Substitutions in a nanobody against a DUF7668 protein

The target is the DUF7668 domain-containing protein from Asticcacaulis endophyticus.

Target sequence: MPLVWKGIFVEIVSRFISGDYALSSRPVGVCEITPDRAEFIAAQIASYGDDLIELSDETWSRSVYVWMDGYWEVIIDLCMKDQGVSDLALLAKIYEGEDEKFIFKVESVYVP

Starting nanobody (residues numbered sequentially along each chain): EVQLLESGGGLVQPGGSLRLSCAASGRLSDMLFVAWFRQAPGKERELVSEIIVRTFTDYADSVKGRFTISRDNSKNTLYLQMNSLKPEDTAVYYCNARLTRRGLVANYWGQGTLVTVSS

The two are predicted to dock like this:
Amino acid sequence: MPLVWKGIFVEIVSRFISGDYALSSRPVGVCEITPDRAEFIAAQIASYGDDLIELSDETWSRSVYVWMDGYWEVIIDLCMKDQGVSDLALLAKIYEGEDEKFIFKVESVYVP
Amino acid sequence: EVQLLESGGGLVQPGGSLRLSCAASGRLSDMLFVAWFRQAPGKERELVSEIIVRTFTDYADSVKGRFTISRDNSKNTLYLQMNSLKPEDTAVYYCNARLTRRGLVANYWGQGTLVTVSS
């Protein structure tokens, strides 16, 4: 996982921890999440039975990114207070934008 | 491990309809993503539609309202219903399925089925 991508995902998870599931306050290059998807993500996290915490370095050894012919598909296991790195996954896409910048779109949070 | 076999492609007039099927040898209900991609001559392969298991279904902007992705777990089959077909929908359509488990990614592709939209 590239370092610049790791930094952006850390910031995204920080927003979720603070209750900003729509990413209304977000880093440059991160898409806002629609209200219906934000509500779903909040419910998945709340119903998991443990408290979401900041991403730990252990999650990066389990994370995956796959080129899908126009975007990167990214899967990151979220970290929980009592469980550490969990099976609750963040699903995202990364697009190449203009001027060699990346665009990050969170698709869902889900237990596989 | 998992083999995907598409069918239902063919020649159709503009405005017509086709239903693509993808039969799988492994359980599609175990996959995190099941999807249709397409590749037109001289272009890169692009995502047409996908189901993220028990979360969301998404479509490319160019097919919204015309195409419907679905699956039948009892038949272990993924479908793409294509209505109001246009010449720009001409492509080889590929079935795709992905499984993620503890840092492992299994990414399966079918061989494709040709759809030609022409008068």

All structures and outcomes here come from computation, so each verdict reflects a modelled interface rather than an experiment.

1. Arg98Ile and Val105Thr both change the binder's CDR3. Arg98 forms a salt bridge with target Glu73 and rests against Met68, while Val105 lies on target Val64 and Val66. The pair is predicted to weaken binding sharply, and no reliable pose emerges. Removing a charge partner and putting a hydroxyl on a nonpolar patch could each be costly. The starting design remains the running best.

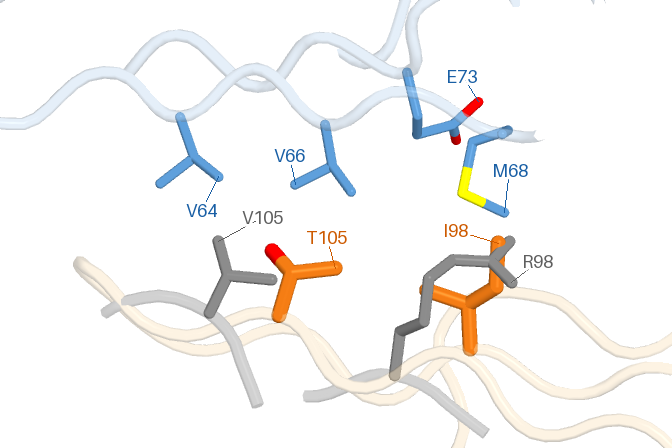
Arg98Ile and Val105Thr near target Val64, Val66, Met68 and Glu73, with old side chains in gray, new ones in orange and target residues in blue. These views use one predicted model apiece and draw its polar contacts as dashes; the text goes by what most predictions agree on, which may be fewer bonds.

2. Thr55Ile and Phe56Ile sit side by side in CDR2. Both original residues touch target Phe40, and Phe56 also reaches Arg37 and Ser108. The result is a predicted loss. Both isoleucines meet Phe40, but position 56 gives up its other partners, and a new salt bridge from binder Asp58 to target Lys105 does not compensate. The missing ring may matter, though the substitutions are not separated here.

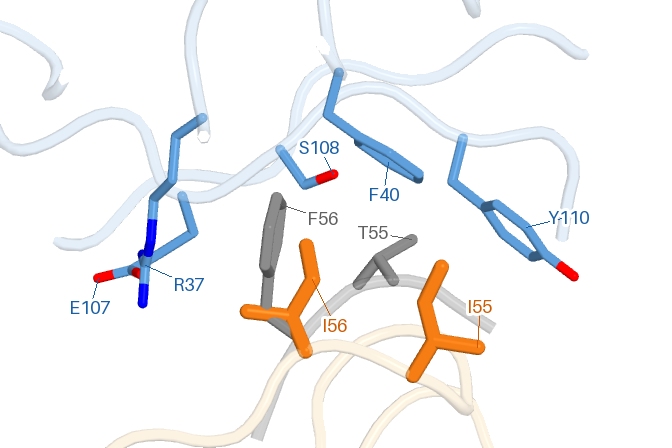
Thr55Ile and Phe56Ile beside target Arg37, Phe40 and Ser108.

3. Asp58Trp in CDR2 comes with Asn107Glu in CDR3. Asp58 pairs with target Arg37 while sitting near the like-charged target Glu107, and Asn107 grazes target Val66 and Met68. Together they are predicted to impair binding. Trp58 only brushes target Arg37 and Lys105, and the new glutamate leans on Met68. The pose shifts, taking binder Phe37 and Leu47 off target Met68 and Tyr71. The lost salt bridge is a plausible contributor.

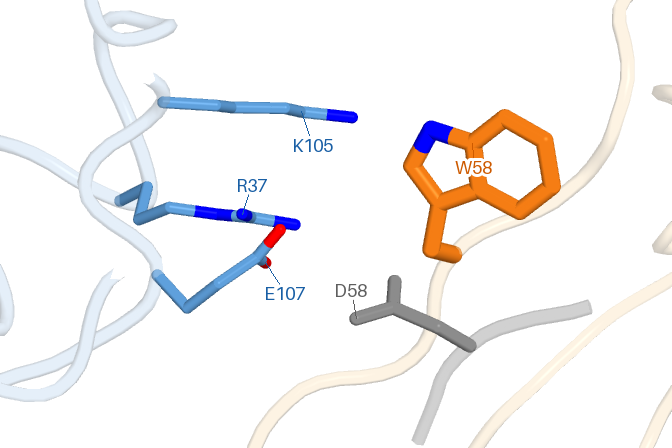
Asp58Trp with target Arg37, Lys105 and Glu107.

4. Phe56Tyr adds a hydroxyl to the CDR2 ring that nestles against target Arg37, Phe40 and Ser108. This alone is predicted to diminish binding greatly. With no dependable pose to inspect, the cause is uncertain, but the site may lack room or a hydrogen-bonding partner for the extra oxygen. Being aromatic is evidently not enough here.

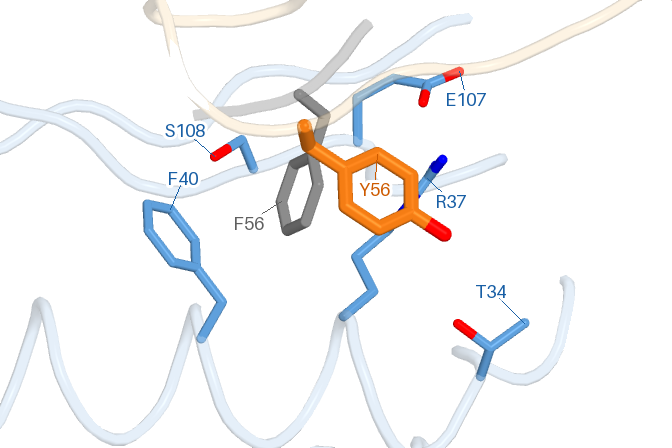
Phe56Tyr among target Thr34, Arg37, Phe40, Glu107 and Ser108.

5. Phe33Val shrinks a CDR1 side chain that presses on target Glu73. It is predicted to improve binding and joins the running best. Val33 hardly reaches Glu73, while binder Ile52 now settles against target Leu91. A bulky nonpolar ring is probably a poor neighbor for a carboxylate, and removing it may let nearby residues sit closer.

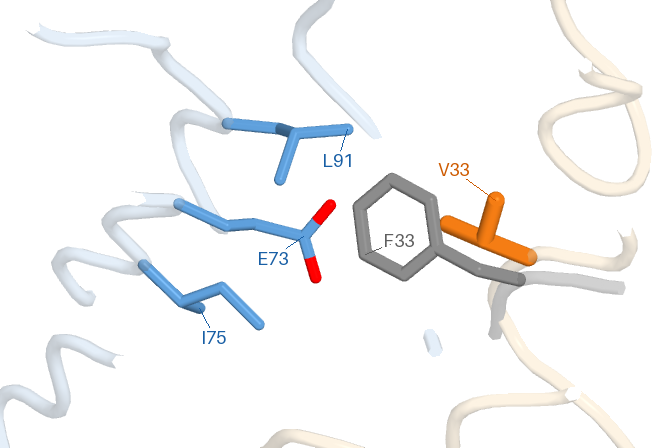
Phe33Val next to target Glu73, Ile75 and Leu91.

6. Thr55Val in CDR2 is paired with Leu99Val in CDR3. In the running best, Thr55 touches target Phe40 and hydrogen-bonds to Ser108, whereas Leu99 has no stable partner on the target. Predicted binding is essentially unchanged, and neither is kept. Val55 retains Phe40 without the hydrogen bond. Binder Val53 picks up target Phe40 and Ser108, and binder Thr100 bonds to target Tyr110, so the hydroxyl at 55 appears dispensable or easily compensated.

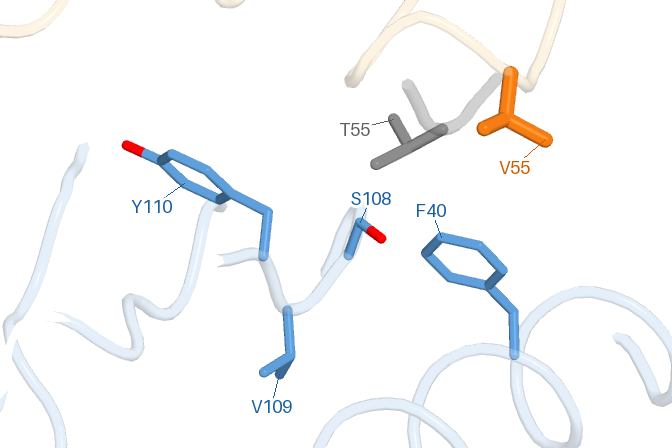
Thr55Val with target Phe40, Ser108, Val109 and Tyr110.

7. Leu32Phe enlarges a CDR1 residue lying on target Ile75 and Tyr110, and Ile52Thr makes a CDR2 residue polar where it meets target Leu91 and Glu107. A large predicted loss follows, with no trustworthy placement of the binder. Poorer nonpolar packing at 52 or an awkward fit of the ring at 32 could be responsible, but the two cannot be told apart.

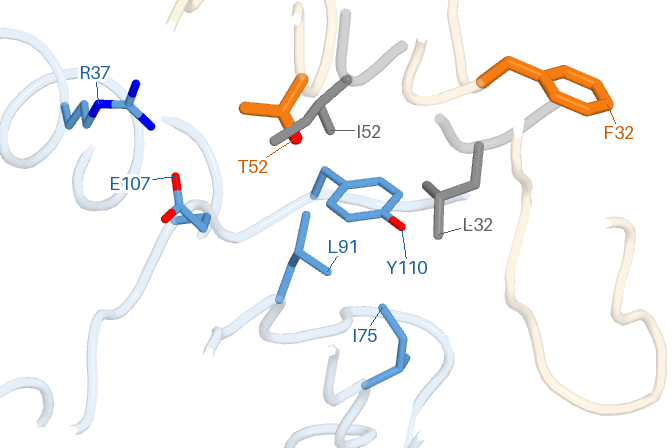
Leu32Phe and Ile52Thr near target Ile75, Leu91, Glu107 and Tyr110.

8. Thr55Gly and Phe56Leu alter the CDR2 pair around target Phe40, where Thr55 also bonds to target Ser108 and Phe56 touches Arg37 and Ser108. The combination is predicted to impair binding severely. Gly55 makes no lasting contact, and Leu56 keeps only Phe40. Trimming both side chains likely leaves this patch poorly covered, and glycine may also loosen the loop.

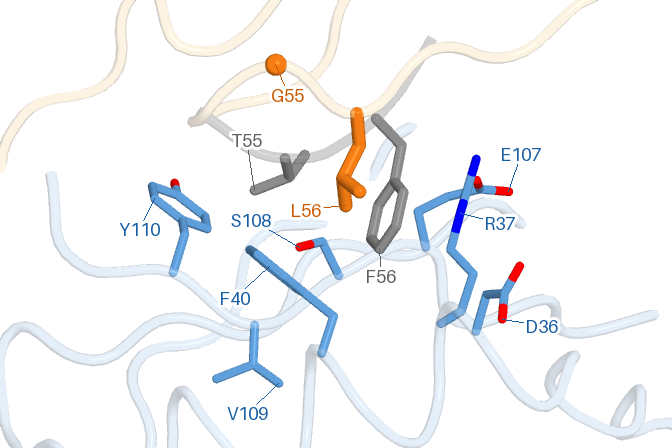
Thr55Gly and Phe56Leu facing target Arg37, Phe40 and Ser108.

9. Asp58Tyr replaces the CDR2 carboxylate that bridges to target Arg37 and lies close to target Glu107. On its own, it is predicted to weaken binding. Tyr58 merely skims target Lys93. Since nothing else is substituted, this is the clearest sign that attraction to Arg37 outweighs any repulsion from Glu107, and it fits the loss in trial 3.

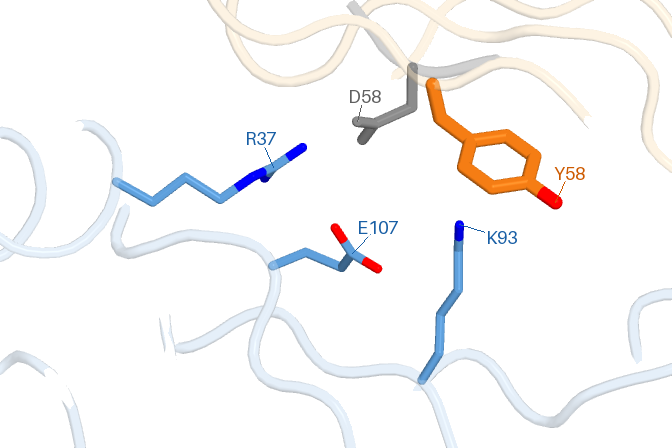
Asp58Tyr with target Arg37, Lys93 and Glu107.

10. Leu32Tyr in CDR1 accompanies Phe56Ile in CDR2. Leu32 contacts target Ile75 and Tyr110, and Phe56 contacts target Arg37, Phe40 and Ser108. Predicted binding stays about level, so the running best stands. Tyr32 hydrogen-bonds to target Glu73 and spreads over Ile75, Leu91 and Tyr110. Ile56 keeps only Phe40, and binder Asp58 again finds target Lys105. A gain at 32 may offset a loss at 56, or both may be mild. Either way, a ring can fit at 32.

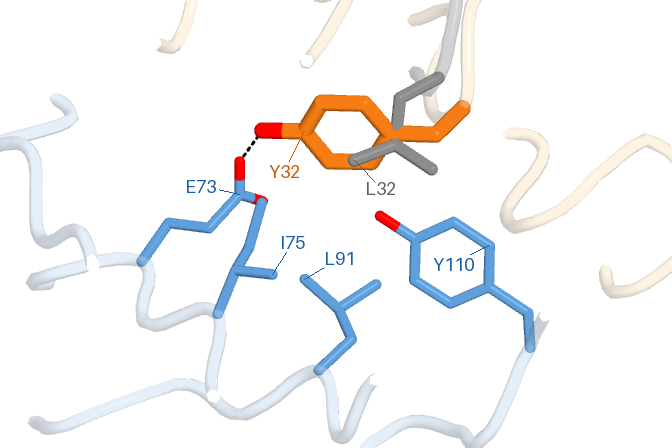
Leu32Tyr against target Glu73, Ile75, Leu91 and Tyr110.

11. Thr57Tyr and Asp58Val change neighboring CDR2 residues. Thr57 lightly touches target Arg37, and Asp58 forms the salt bridge to it. The pair is predicted to diminish binding substantially. Tyr57 finds no consistent partner and Val58 scarcely meets Arg37. The framework salt bridge from binder Arg45 to target Asp69 also disappears, as does binder Phe37's contact with target Met68. Losing the charge at 58 probably contributes again, although Tyr57 may add to the damage.

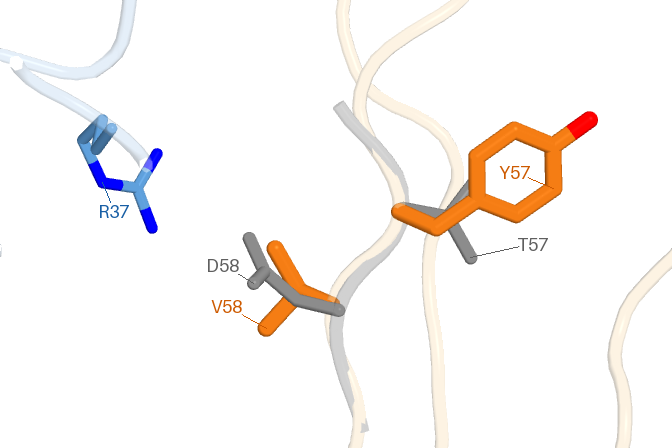
Thr57Tyr and Asp58Val beside target Arg37, with the old binder overlaid on the new pose.

12. Phe56Arg in CDR2 is combined with Arg98Lys in CDR3. Phe56 lies against target Arg37, Phe40 and Ser108, while Arg98 touches target Met68 and pairs with Glu73. The outcome is a steep predicted loss, without a credible pose. Arginine at 56 would bring positive charge close to Arg37, and lysine at 98 keeps the charge but has less reach and fewer ways to hydrogen-bond. Either could explain the result.

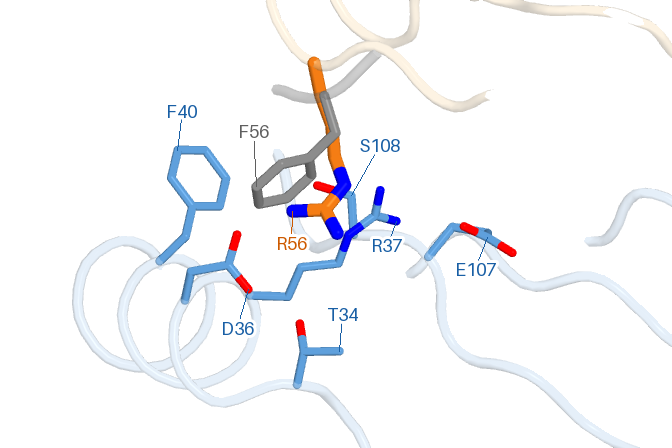
Phe56Arg near target Asp36, Arg37, Phe40 and Ser108, with the variant overlaid on the earlier design's pose.

13. Arg54Asn and Thr55Arg move a positive charge one step along CDR2. Arg54 has no regular target contact, while Thr55 touches target Phe40 and bonds to Ser108. The pair is predicted to boost binding, and both enter the running best. Asn54 remains free of the target, and Arg55 keeps Phe40 while forming a salt bridge with Asp36. Binder Val53 gains target Phe40 and Ser108, and binder Leu32 gains target Leu91. The benefit could come from either substitution or from a better-seated loop.

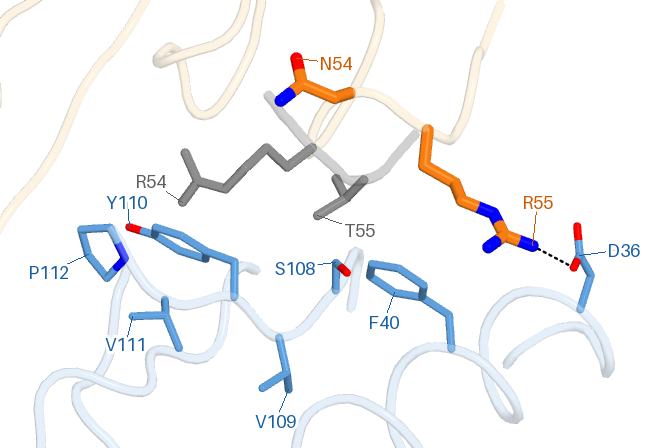
Arg54Asn and Thr55Arg with target Asp36, Phe40, Ser108 and Tyr110.

14. Arg55His replaces the CDR2 arginine that touches target Phe40 and pairs with Asp36. There is little predicted change, and Arg55 stays. His55 still rests on Phe40, but the salt bridge goes, along with a backbone hydrogen bond between binder Thr57 and target Arg37. The bridge therefore seems an unlikely main source of the gain in trial 13.

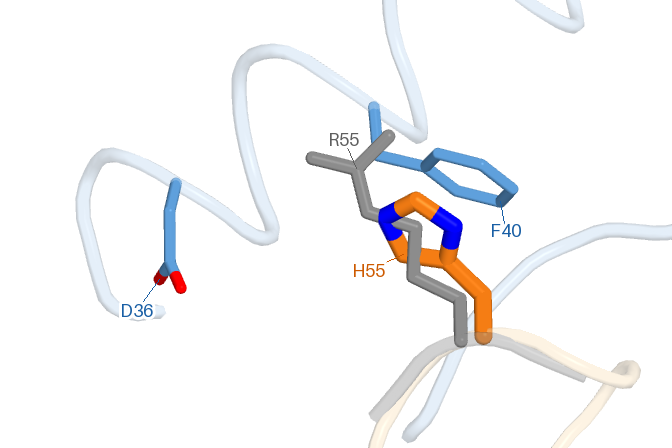
Arg55His beside target Asp36 and Phe40.

15. Arg55Lys puts a different positive side chain at the same site, where arginine meets target Asp36 and Phe40. Binding is predicted to hold roughly steady, leaving the running best as it is. Lys55 contacts Phe40 without bridging to Asp36. As with histidine, covering that ring appears to be sufficient.

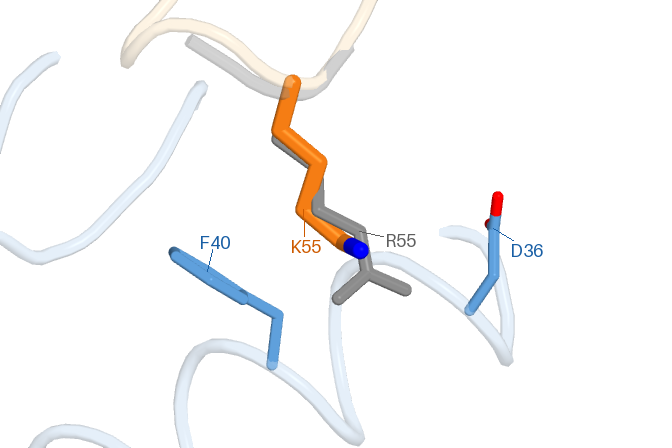
Arg55Lys beside target Asp36 and Phe40.

16. Ile52Val shortens a CDR2 residue resting on target Glu107, and Gly103Phe adds a ring in CDR3 where glycine just grazes target Arg62 and Val64. The predicted effect is about neutral, and neither is carried forward. Val52 only brushes target Leu91 and Glu107, while Phe103 lies against Arg62. Binder Phe37 gains target Tyr71, but binder Val53 leaves target Phe40. Small gains and losses may be cancelling.

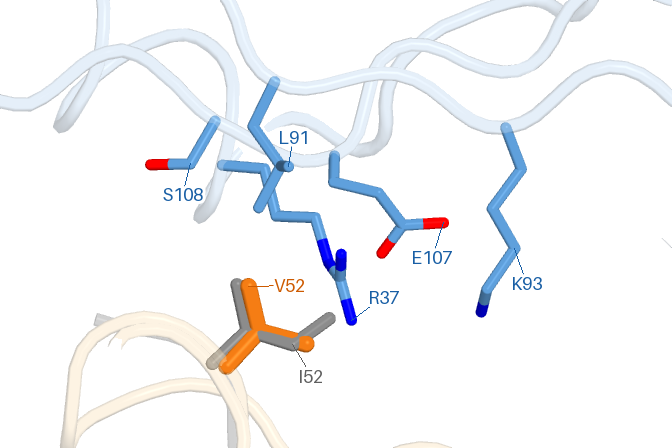
Ile52Val near target Leu91, Lys93 and Glu107.

17. Leu32Ala cuts back the CDR1 side chain that now touches target Ile75, Leu91 and Tyr110. It is predicted to strengthen binding and is kept. Ala32 retains only Tyr110, but binder Phe37 gains target Tyr71, Thr100 hydrogen-bonds to target Tyr110, and Arg102 reaches target Asp87. Binder Arg55 loses its bridge to target Asp36. The smaller residue may let CDR3 and the framework settle better, though the tolerance of tyrosine in trial 10 argues against simple crowding.

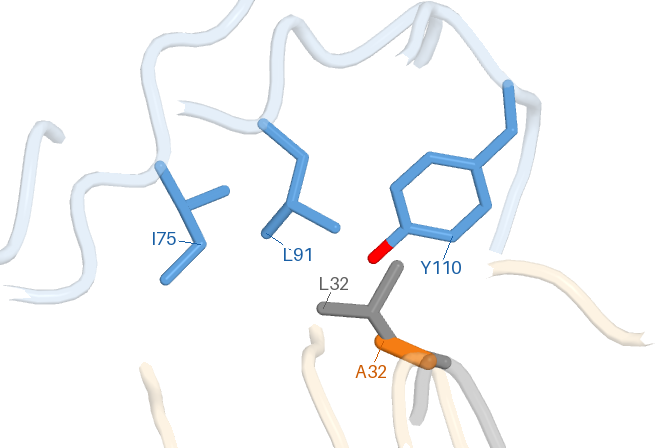
Leu32Ala with target Ile75, Leu91 and Tyr110.

The best design overall carries Leu32Ala, Phe33Val, Arg54Asn and Thr55Arg. It has a confidently modelled interface and is predicted to bind far better than the starting nanobody.

Final sequence: EVQLLESGGGLVQPGGSLRLSCAASGRLSDMAVVAWFRQAPGKERELVSEIIVNRFTDYADSVKGRFTISRDNSKNTLYLQMNSLKPEDTAVYYCNARLTRRGLVANYWGQGTLVTVSS

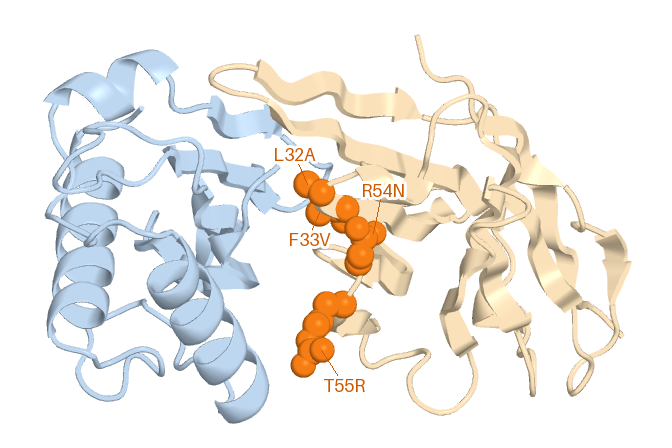
The final complex, with the target in pale blue, the binder in pale orange and side chains that differ from the start as orange spheres.

Against this target, the predictions favor a CDR2 that fits the helix bearing Arg37 and Phe40. That means phenylalanine at binder position 56, aspartate at 58 to pair with target Arg37, and a side chain at 55 that can lie on target Phe40. Arginine, lysine and histidine serve about equally at 55. In CDR1, small nonpolar residues are favored, with alanine at 32 and valine at 33, even though they give up direct contacts.

Along the target's strands, the favored design keeps binder Arg98 paired with target Glu73, binder Val105 on target Val64, Val66 and Ile75, and binder Ile52 against target Glu107. Those preferences are less certain because these positions were only changed in pairs. The framework also contributes, although it was never varied: binder Phe37, Leu47 and Trp109 cover target Met68 and Tyr71, while binder Arg45 and CDR2's Glu50 pair with target Asp69 and Lys93, respectively.

The predictions most clearly argue against tyrosine at binder position 56, uncharged replacements for Asp58, and phenylalanine at 33 beside target Glu73. They also advise caution with trimming 55 and 56 together or replacing Arg98.